# Mutations in a minibinder against a DUF6968 domain-containing protein

The target was a DUF6968 domain-containing protein from an unclassified Mesorhizobium.

Target sequence: MAETFIERHFELGSTDEVTARFFRPVKRELDFCCDYEIAWPDKTRRFHAYGIDEVQALTLALRMAHANLLSSPEAKRGEIRWLGSSDLGLPVDSLPNPPSV

Starting minibinder sequence: MSEDELREFADELNEELYKLVFEYGDKGFSGSAVLYYVEDGDVIFKFAFTYKNRLYIIVLRNPDALDLEEILEYIRRILERLARQ

Structure prediction before any mutation:
Amino acid sequence: MAETFIERHFELGSTDEVTARFFRPVKRELDFCCDYEIAWPDKTRRFHAYGIDEVQALTLALRMAHANLLSSPEAKRGEIRWLGSSDLGLPVDSLPNPPSV
Amino acid sequence: MSEDELREFADELNEELYKLVFEYGDKGFSGSAVLYYVEDGDVIFKFAFTYKNRLYIIVLRNPDALDLEEILEYIRRILERLARQ
């Protein structure tokens, strides 16, 4: 069972919070798996990132958690903040889209 | 589709995505993650992988059917095109 090893708490509006929780990467047969959760006040959703080593799995989990939060209606309304800022301090997705097929 | 059904589909897709990306490991592909959410009633999937140390994200909005093989074949074509650049 994976265990939580990194968390960040974000302000959600004036009175609530949303939490990103990251679990220690776990070696599997062909890869490493870094689970993460986005815990909203009314629901928690769990996701998986896979990488060739612990660092890649964790880095991908951090990037995808950032994308998850930014895709939310709450973020689009400017309601999610870290240290009072809408900059959540997580790794950004800065690369272009892949070519169409 | 229920939240549980979406989560289970995404988990299976994420595992299969990694296997597909792993097939292209000698070309510089690695890693995988699948994110899903609902936006304005639409189901959105984001598929992530790394190619030559760059993160790529493929976005599918409202796939006509949640057909694992069709989605993986679509992603395979993208990997093939990237590998030829």
């Amino acid at each position: 069972m994976a265990e939580t090893f990194i968390e960040r708490h974000f302000e959600l509006g004036s009175t609530d919070e949303v939490t990103a929780r990251f679990f220690r990467p776990v070696k599997r047969e062909l890869d490493f798996c870094c689970d993460y959760e986005i815990a909203w006040p009314d629901k928690t959703r769990r996701f998986h990132a896979y990488g060739i080593d612990e660092v890649q799995a964790l880095t991908l989990a951090l990037r995808m958690a950032h994308a998850n939060l930014l895709s939310s209606p709450e973020a689009k309304r400017g309601e999610i903040r870290w240290l009072g800022s809408s900059d959540l301090g997580l790794p950004v997705d800065s690369l272009p889209n892949p070519p169409s097929v | 589709m229920s939240e549980d059904e979406l989560r289970e589909f995404a988990d299976e897709l994420n595992e299969e995505l990694y296997k597909l990306v792993f097939e292209y490991g000698d070309k510089g592909f690695s890693g995988s993650a699948v994110l899903y959410y609902v936006e304005d009633g639409d189901v959105i999937f984001k598929f992530a992988f790394t190619y030559k140390n760059r993160l790529y994200i493929i976005v599918l909005r409202n796939p006509d059917a949640l057909d694992l093989e069709e989605i993986l074949e679509y992603i395979r074509r993208i990997l093939e095109r990237l590998a030829r650049q």

All structures and binding outcomes described here were computed predictions, not experimental measurements.

## Y36L

Y36L pushed predicted binding below that of the starting design, which remained the running best. Binder Tyr36, in the first strand, had rested against target Phe47, whereas the leucine variant could not be placed reliably on the target. A flat aromatic ring may have suited that phenylalanine better than a smaller, branched side chain.

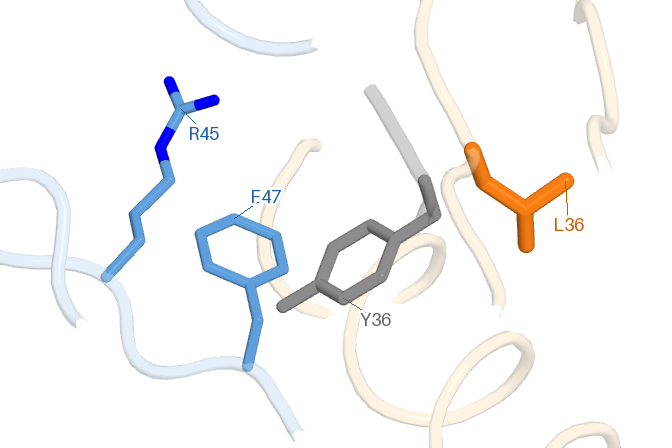
Y36L beside target Arg45 and Phe47, with the old side chain in gray, the new one in orange and target residues in blue. Each close-up shows one of several predicted models, with close polar atoms joined by dashes; a bond that most other predictions lack is treated as absent in the text.

## I57L

The prediction for I57L was a loss of binding. In the binder's third strand, Ile57 had touched target Asp93; leucine instead met target Met64 and Leu95, while binder Arg54 and Tyr56 reached target Pro96. These apparently favorable contacts did not explain the loss.

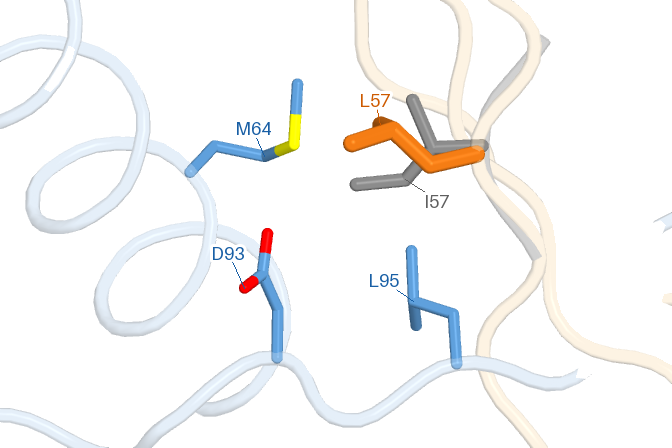
I57L with target Met64, Asp93 and Leu95.

## A48S

With A48S in place, the target was predicted to be engaged less well than by the running best. Ala48, in the binder's second strand, had sat against target Met64, and the serine variant gave no dependable binding pose. A hydroxyl is costly to bury without a hydrogen-bond partner, which probably counted against it on this nonpolar surface.

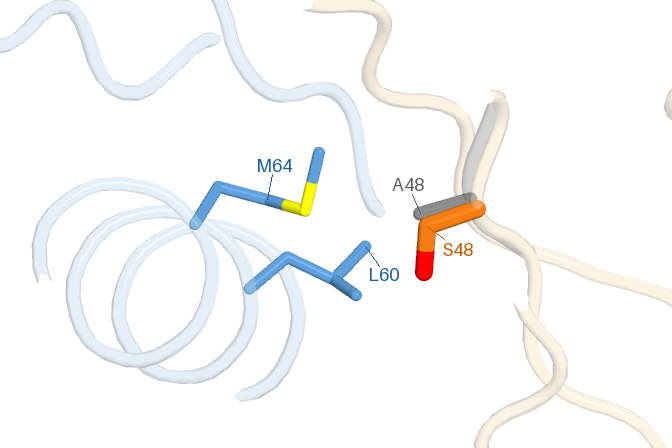
A48S with target Leu60 and Met64.

## E15Q+A48S+I58V+R81M

The computed change in binding for E15Q+A48S+I58V+R81M was a decrease. Binder Glu15, in the first helix, had formed a salt bridge with target Arg28, and Ile58, in the third strand, had grazed target Pro98. Binder Arg81, in the second helix, had lain against target Pro99 and hydrogen-bonded to the backbone of target Ser100. The variant's placement was too uncertain to assign new contacts. A48S had already been unfavorable alone, so the other mutations could not be judged.

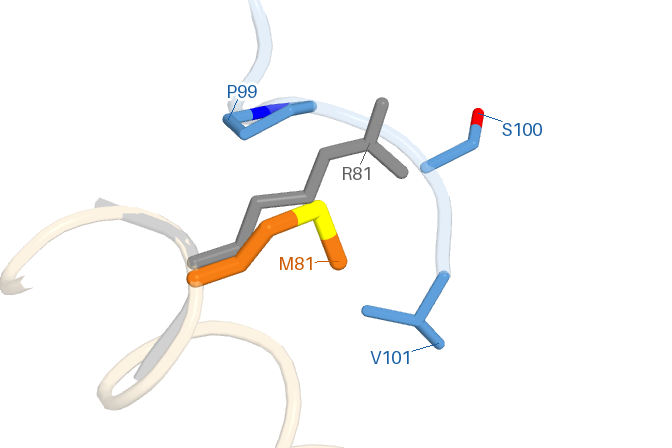
R81M, with the variant laid onto the earlier design's pose, near target Pro99, Ser100 and Val101.

## D11Q+Y18H+S32W+I78L

Variant D11Q+Y18H+S32W+I78L was modelled as a compromised binder. In the binder's first helix, Asp11 had hydrogen-bonded to target His48, and Tyr18 had covered target Asp31, Tyr50 and Gly51. Binder Ser32, in the first strand, had paired backbone to backbone with target Tyr50, while Ile78, in the second helix, had met target Pro98 and Val101. No trustworthy pose emerged for the variant. A bulky tryptophan might have disturbed the strand pairing, although any of the mutations could have contributed.

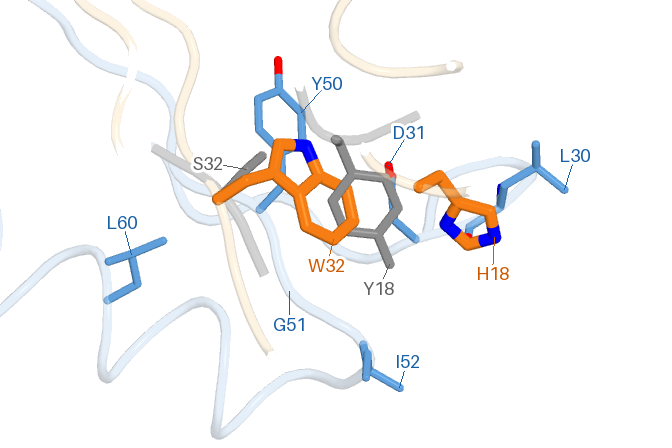
S32W and Y18H with target Leu30, Asp31, Tyr50, Gly51, Ile52 and Leu60.

## R7E+Y18R+S30T+A48I

R7E+Y18R+S30T+A48I moved predicted binding upward, and the variant became the running best. Binder Arg18 retained the packing against target Asp31 and Tyr50 and added salt bridges to target Glu29 and Asp31, which a neutral tyrosine could not offer. In the binder's first strand, Thr30 kept serine's hydrogen bond to target Gln56 and, being larger by a methyl group, also reached target Ile52.

Binder Ile48 spanned target Leu60 and Met64, where alanine had met only the methionine. Glu7, in the binder's first helix, grazed target Arg46; the original arginine had lacked a stable partner. Elsewhere, binder Ile57 gained a backbone hydrogen bond to target Pro96, and binder Glu15 lost its salt bridge. Charge matching and fuller nonpolar packing were both plausible causes of the gain, but neither was isolated.

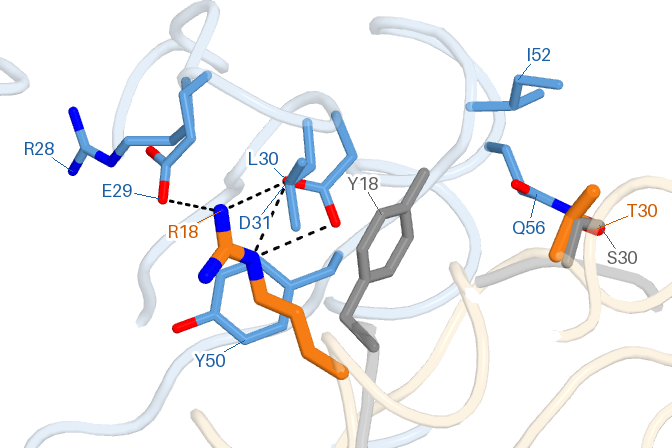
Y18R and S30T with target Arg28, Glu29, Leu30, Asp31, Tyr50, Ile52 and Gln56.

## L55V+Y74R+R81Q+L82Q

For L55V+Y74R+R81Q+L82Q, the binding prediction was a loss. In the binder's third strand, Val55 kept leucine's contact with target Arg63 but not with target Leu95. In its second helix, Tyr74, Arg81 and Leu82 had held the target's tail from Pro99 to Val101, and their polar replacements at most brushed it. The backbone bond to target Pro96 also disappeared. Looser packing on this largely nonpolar tail was a likely contributor.

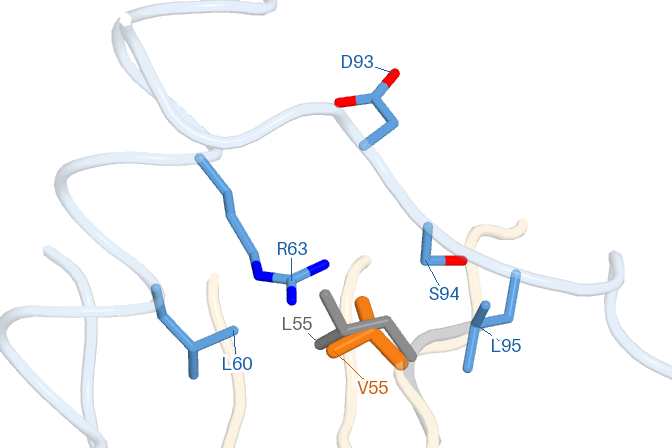
L55V with target Leu60, Arg63, Asp93, Ser94 and Leu95.

## G31E+T50K+Y56E+R77Q

With G31E+T50K+Y56E+R77Q, modelled engagement of the target was far worse than with the running best. Gly31, in the binder's first strand, had only skimmed the target, whereas glutamate hydrogen-bonded to target Gln56 and pressed against target Leu60. Binder Lys50, in the second strand, scarcely reached target Gln56, like the threonine before it. Binder Glu56 gave up tyrosine's packing on target Pro96 and Pro98, and Gln77, in the second helix, gave up arginine's on target Val101. A charge beside a leucine and a poorer hold on the tail may together have outweighed the new hydrogen bond.

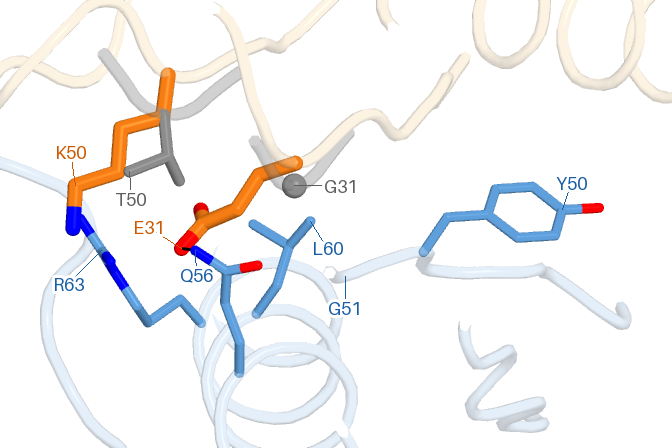
G31E and T50K with target Tyr50, Gly51, Gln56, Leu60 and Arg63.

## G31P

The predicted change in binding for G31P was a large decrease. Binder Gly31 had lain lightly against target Tyr50, Gly51, Gln56 and Leu60, and the proline variant found no reliable pose. Proline restricts the backbone and lacks an amide hydrogen, so it may have distorted the neighboring pairing of binder Ser32 with target Tyr50. Together with the glutamate variant, this suggested a site poorly suited to an added side chain.

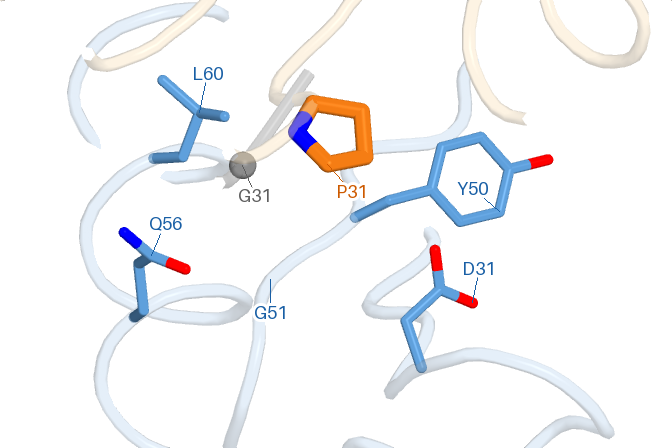
G31P, with the variant laid onto the earlier design's pose, near target Asp31, Tyr50, Gly51, Gln56 and Leu60.

## F22G

Variant F22G behaved in the prediction as a weaker binder. Phe22, in the binder's first helix, had leaned on target Leu30, while glycine made no lasting contact. Binder Arg18 also lost its packing on target Asp31, and the backbone bond to target Pro96 was absent. Both the missing ring and glycine's low helix propensity could have mattered.

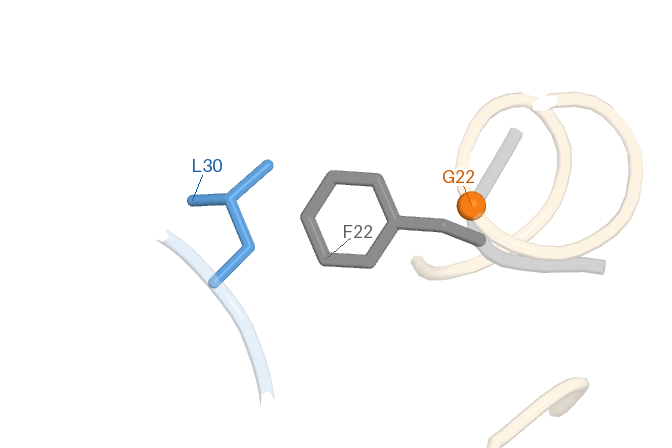
F22G with target Leu30.

## F22E

F22E drove predicted binding sharply downward. Binder Glu22 still touched target Leu30, but offered a charged side chain in place of a hydrophobic ring. The same contacts with target Asp31 and Pro96 were lost, as was the hydrogen bond from binder Asn14 to the backbone of target His48. The two replacements together implied that this position needed nonpolar bulk, and that contact alone was insufficient.

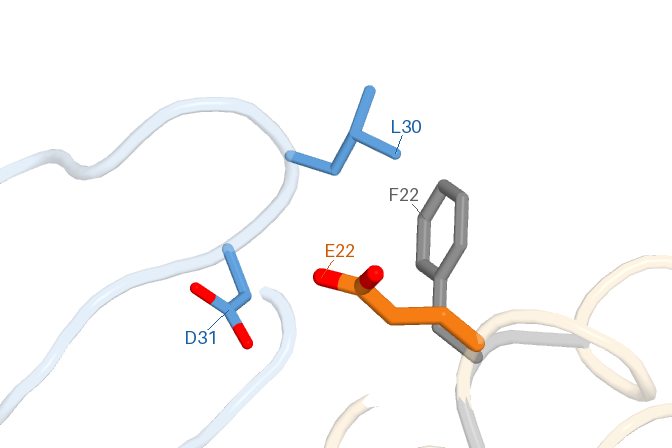
F22E with target Leu30 and Asp31.

## G25R

The prediction for G25R was a gain in binding, and the mutation was carried forward. Gly25, in the binder's first helix, had made no persistent contact, whereas arginine reached target Ile52. Its long aliphatic stem probably supplied useful packing, and it may also have steadied the helix. The gain came although binder Arg18 now lay near the like-charged target Arg28 and several contacts lapsed, including the backbone bond to target Pro96.

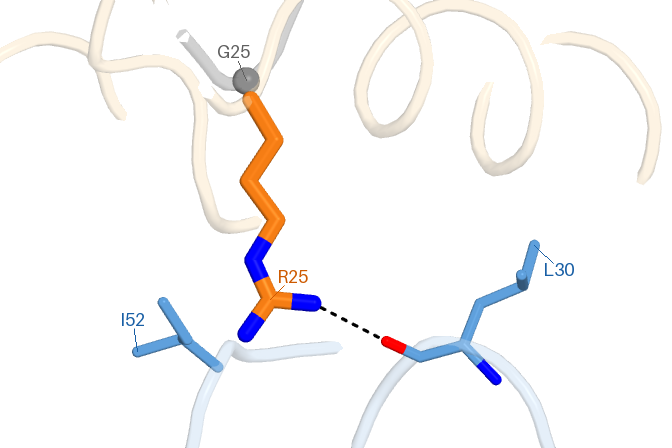
G25R with target Leu30 and Ile52.

## E3L+E7L+L55M+Y56W

With E3L+E7L+L55M+Y56W in place, the target was expected to be bound less well than by the running best. In the binder's first helix, Leu3 forfeited a salt bridge to target Lys43, and Leu7 lost a faint contact with target Arg46. Binder Met55 exchanged target Leu95 for Leu60. Binder Trp56 covered target Pro96, Asn97 and Pro98, where tyrosine had by then only grazed the asparagine, and the backbone bond to target Pro96 returned. Removing acidic residues opposite a basic target strand may have cost more than this packing repaid.

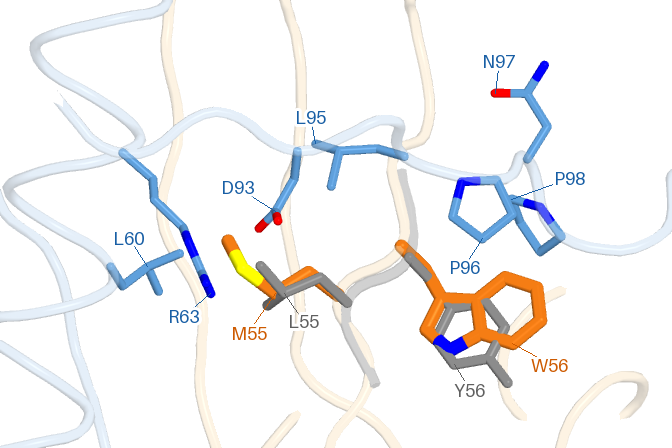
L55M and Y56W with target Leu60, Arg63, Asp93 and Leu95 to Pro98.

## N14S+L35A+K46L+L55V

The computed change in binding for N14S+L35A+K46L+L55V was an increase, making this variant the running best. Lys46, in the binder's second strand, had lacked a steady partner, but leucine settled against target Met64 and Asn68. In the binder's first strand, Leu35 had met target Met64, Ala67 and Asn68, while the smaller alanine met target Phe47 and Met64. Binder Val55 added target Leu60 to its Arg63 and Leu95 contacts, and binder Ser14 lost asparagine's hydrogen bond to the target His48 backbone.

Elsewhere, binder Asp11 hydrogen-bonded to target His48, binder Glu7 formed a salt bridge with target Lys43, and binder Tyr36 regained target Phe47. Repacking around the target helix was a reasonable explanation, though no single mutation could be credited; L55V had also appeared in an unfavorable combination.

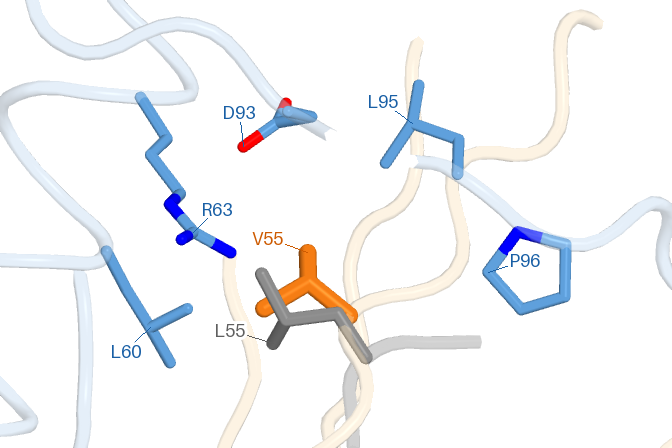
L55V with target Leu60, Arg63, Asp93, Leu95 and Pro96.

## E15K+E39D+L46F+I57V

Variant E15K+E39D+L46F+I57V was predicted to be a poorer binder. In the binder's first strand, Asp39 kept glutamate's contact with target Pro73 but lost the salt bridge to target Lys76, presumably through shorter reach. Binder Phe46 stayed on target Met64 but shifted from target Asn68 to Ser71, and binder Ala33 lost contact with that methionine. Binder Lys15 and Val57 kept their predecessors' contacts with target Tyr50 and Leu95, respectively. The broken salt bridge or crowding by the ring could have explained the decline.

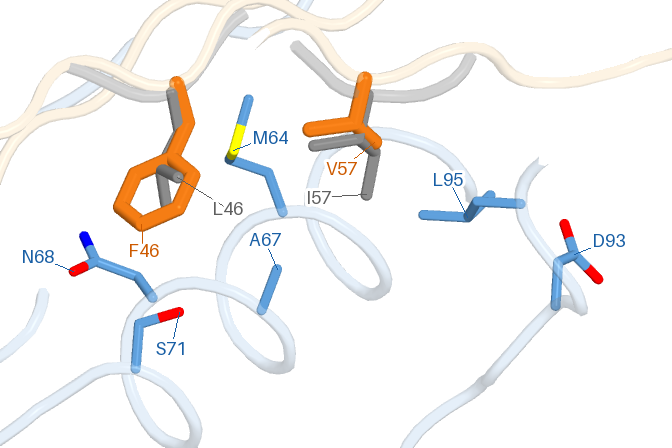
L46F and I57V with target Met64, Ala67, Asn68, Ser71, Asp93 and Leu95.

## I57L on the revised binder

I57L pushed predicted binding upward and was retained in the running best. Binder Leu57 kept isoleucine's packing on target Leu95, while its backbone hydrogen-bonded to the target Pro96 backbone and to target Asn97. The same mutation had been unfavorable in the starting design, where it made neither bond, so the intervening mutations may have changed how the strand met the tail. The bond to target Pro96 had not tracked outcomes consistently, however, and was unlikely to be the whole explanation.

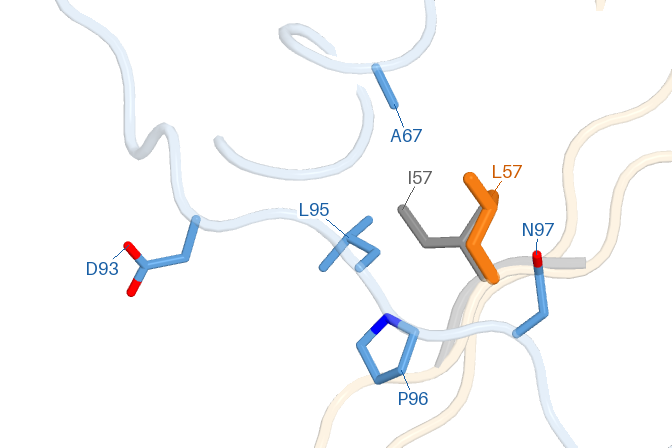
I57L with target Ala67, Asp93, Leu95, Pro96 and Asn97.

## L82I

The binding prediction for L82I was essentially no change, and the running best kept its leucine. Both side chains, near the end of the binder's second helix, rested on target Pro99. This contact apparently tolerated either branching pattern.

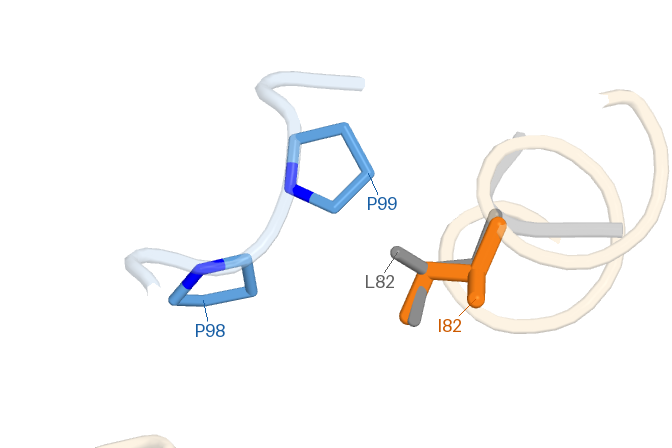
L82I with target Pro98 and Pro99.

## E3L+A33S+E39K+I78L

With E3L+A33S+E39K+I78L, the target was engaged less well in the model than by the running best. Binder Leu3 lost glutamate's salt bridge to target Arg45. Binder Ser33, in the first strand, preserved alanine's packing on target Ala49 and Met64 and added a hydrogen bond to the target His48 backbone. Binder Lys39 left target Pro73 and Lys76 for salt bridges with target Asp42 and Glu74, and neighboring binder Tyr37 also changed partners. Binder Leu78 met target Pro99 instead of Pro98 and Val101. The new polar contacts seemingly failed to compensate for those displaced, though the individual effects were not separated.

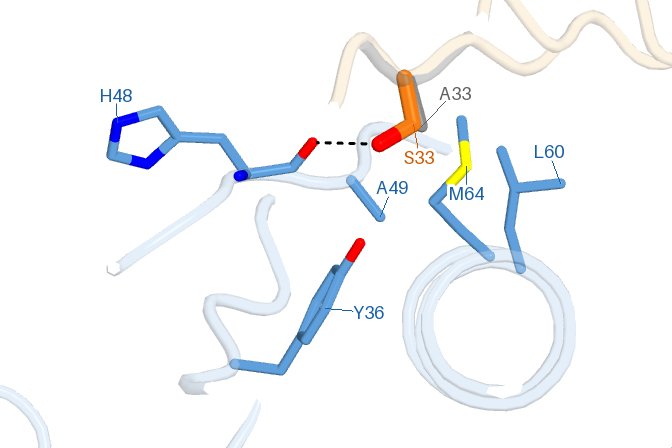
A33S with target Tyr36, His48, Ala49, Leu60 and Met64.

## The final design and the target's preferences

The best design overall carried R7E+N14S+Y18R+G25R+S30T+L35A+K46L+A48I+L55V+I57L. It was predicted to bind far better than the starting design, and its interface was modelled with confidence.

Final sequence: MSEDELEEFADELSEELRKLVFEYRDKGFTGSAVAYYVEDGDVIFLFIFTYKNRVYLIVLRNPDALDLEEILEYIRRILERLARQ

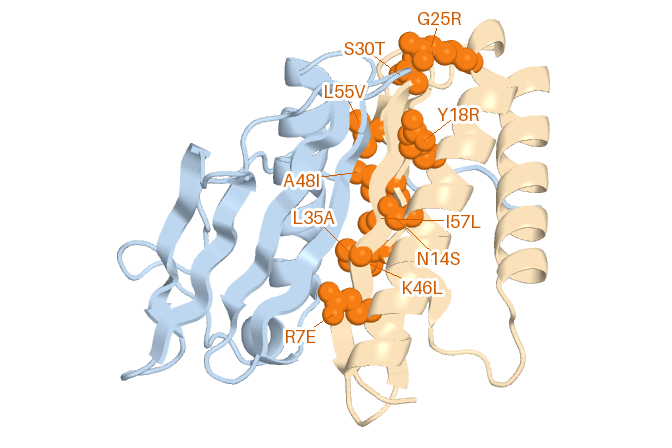
The final complex, with the target in pale blue, the binder in pale orange and side chains that differ from the start as orange spheres.

At the center of the interface, the predictions favored a nonpolar sheet face against target Leu60 and Met64, with small residues at binder positions 33 and 35 and branched aliphatic ones at 46, 48 and 55. Beside it, binder Ser32 paired with the backbone of target Tyr50, binder Thr30 hydrogen-bonded to target Gln56, and the ring of binder Tyr36 met target Phe47. Glycine was preferred at binder position 31.

Around this center, the favored designs matched the target's charges: binder Glu3 faced target Arg45, binder Glu39 faced target Lys76, and binder Arg18 faced target Asp31. The loop containing target Leu30 was met by a hydrophobic ring at binder position 22 and a long arginine at 25. The target's proline-rich tail was held by the side chain and backbone of binder Leu57, with packing from binder Tyr56, Tyr74, Arg77, Ile78, Arg81 and Leu82.

The clearest changes to avoid, each predicted to be unfavorable alone, were proline at binder position 31, glycine or glutamate at 22, leucine at 36 and serine at 48. With less certainty, because the mutations came in groups, the predictions also disfavored glutamate at binder position 31, replacement of the glutamates at 3 and 39, and polar substitutions that stripped packing from the target's tail.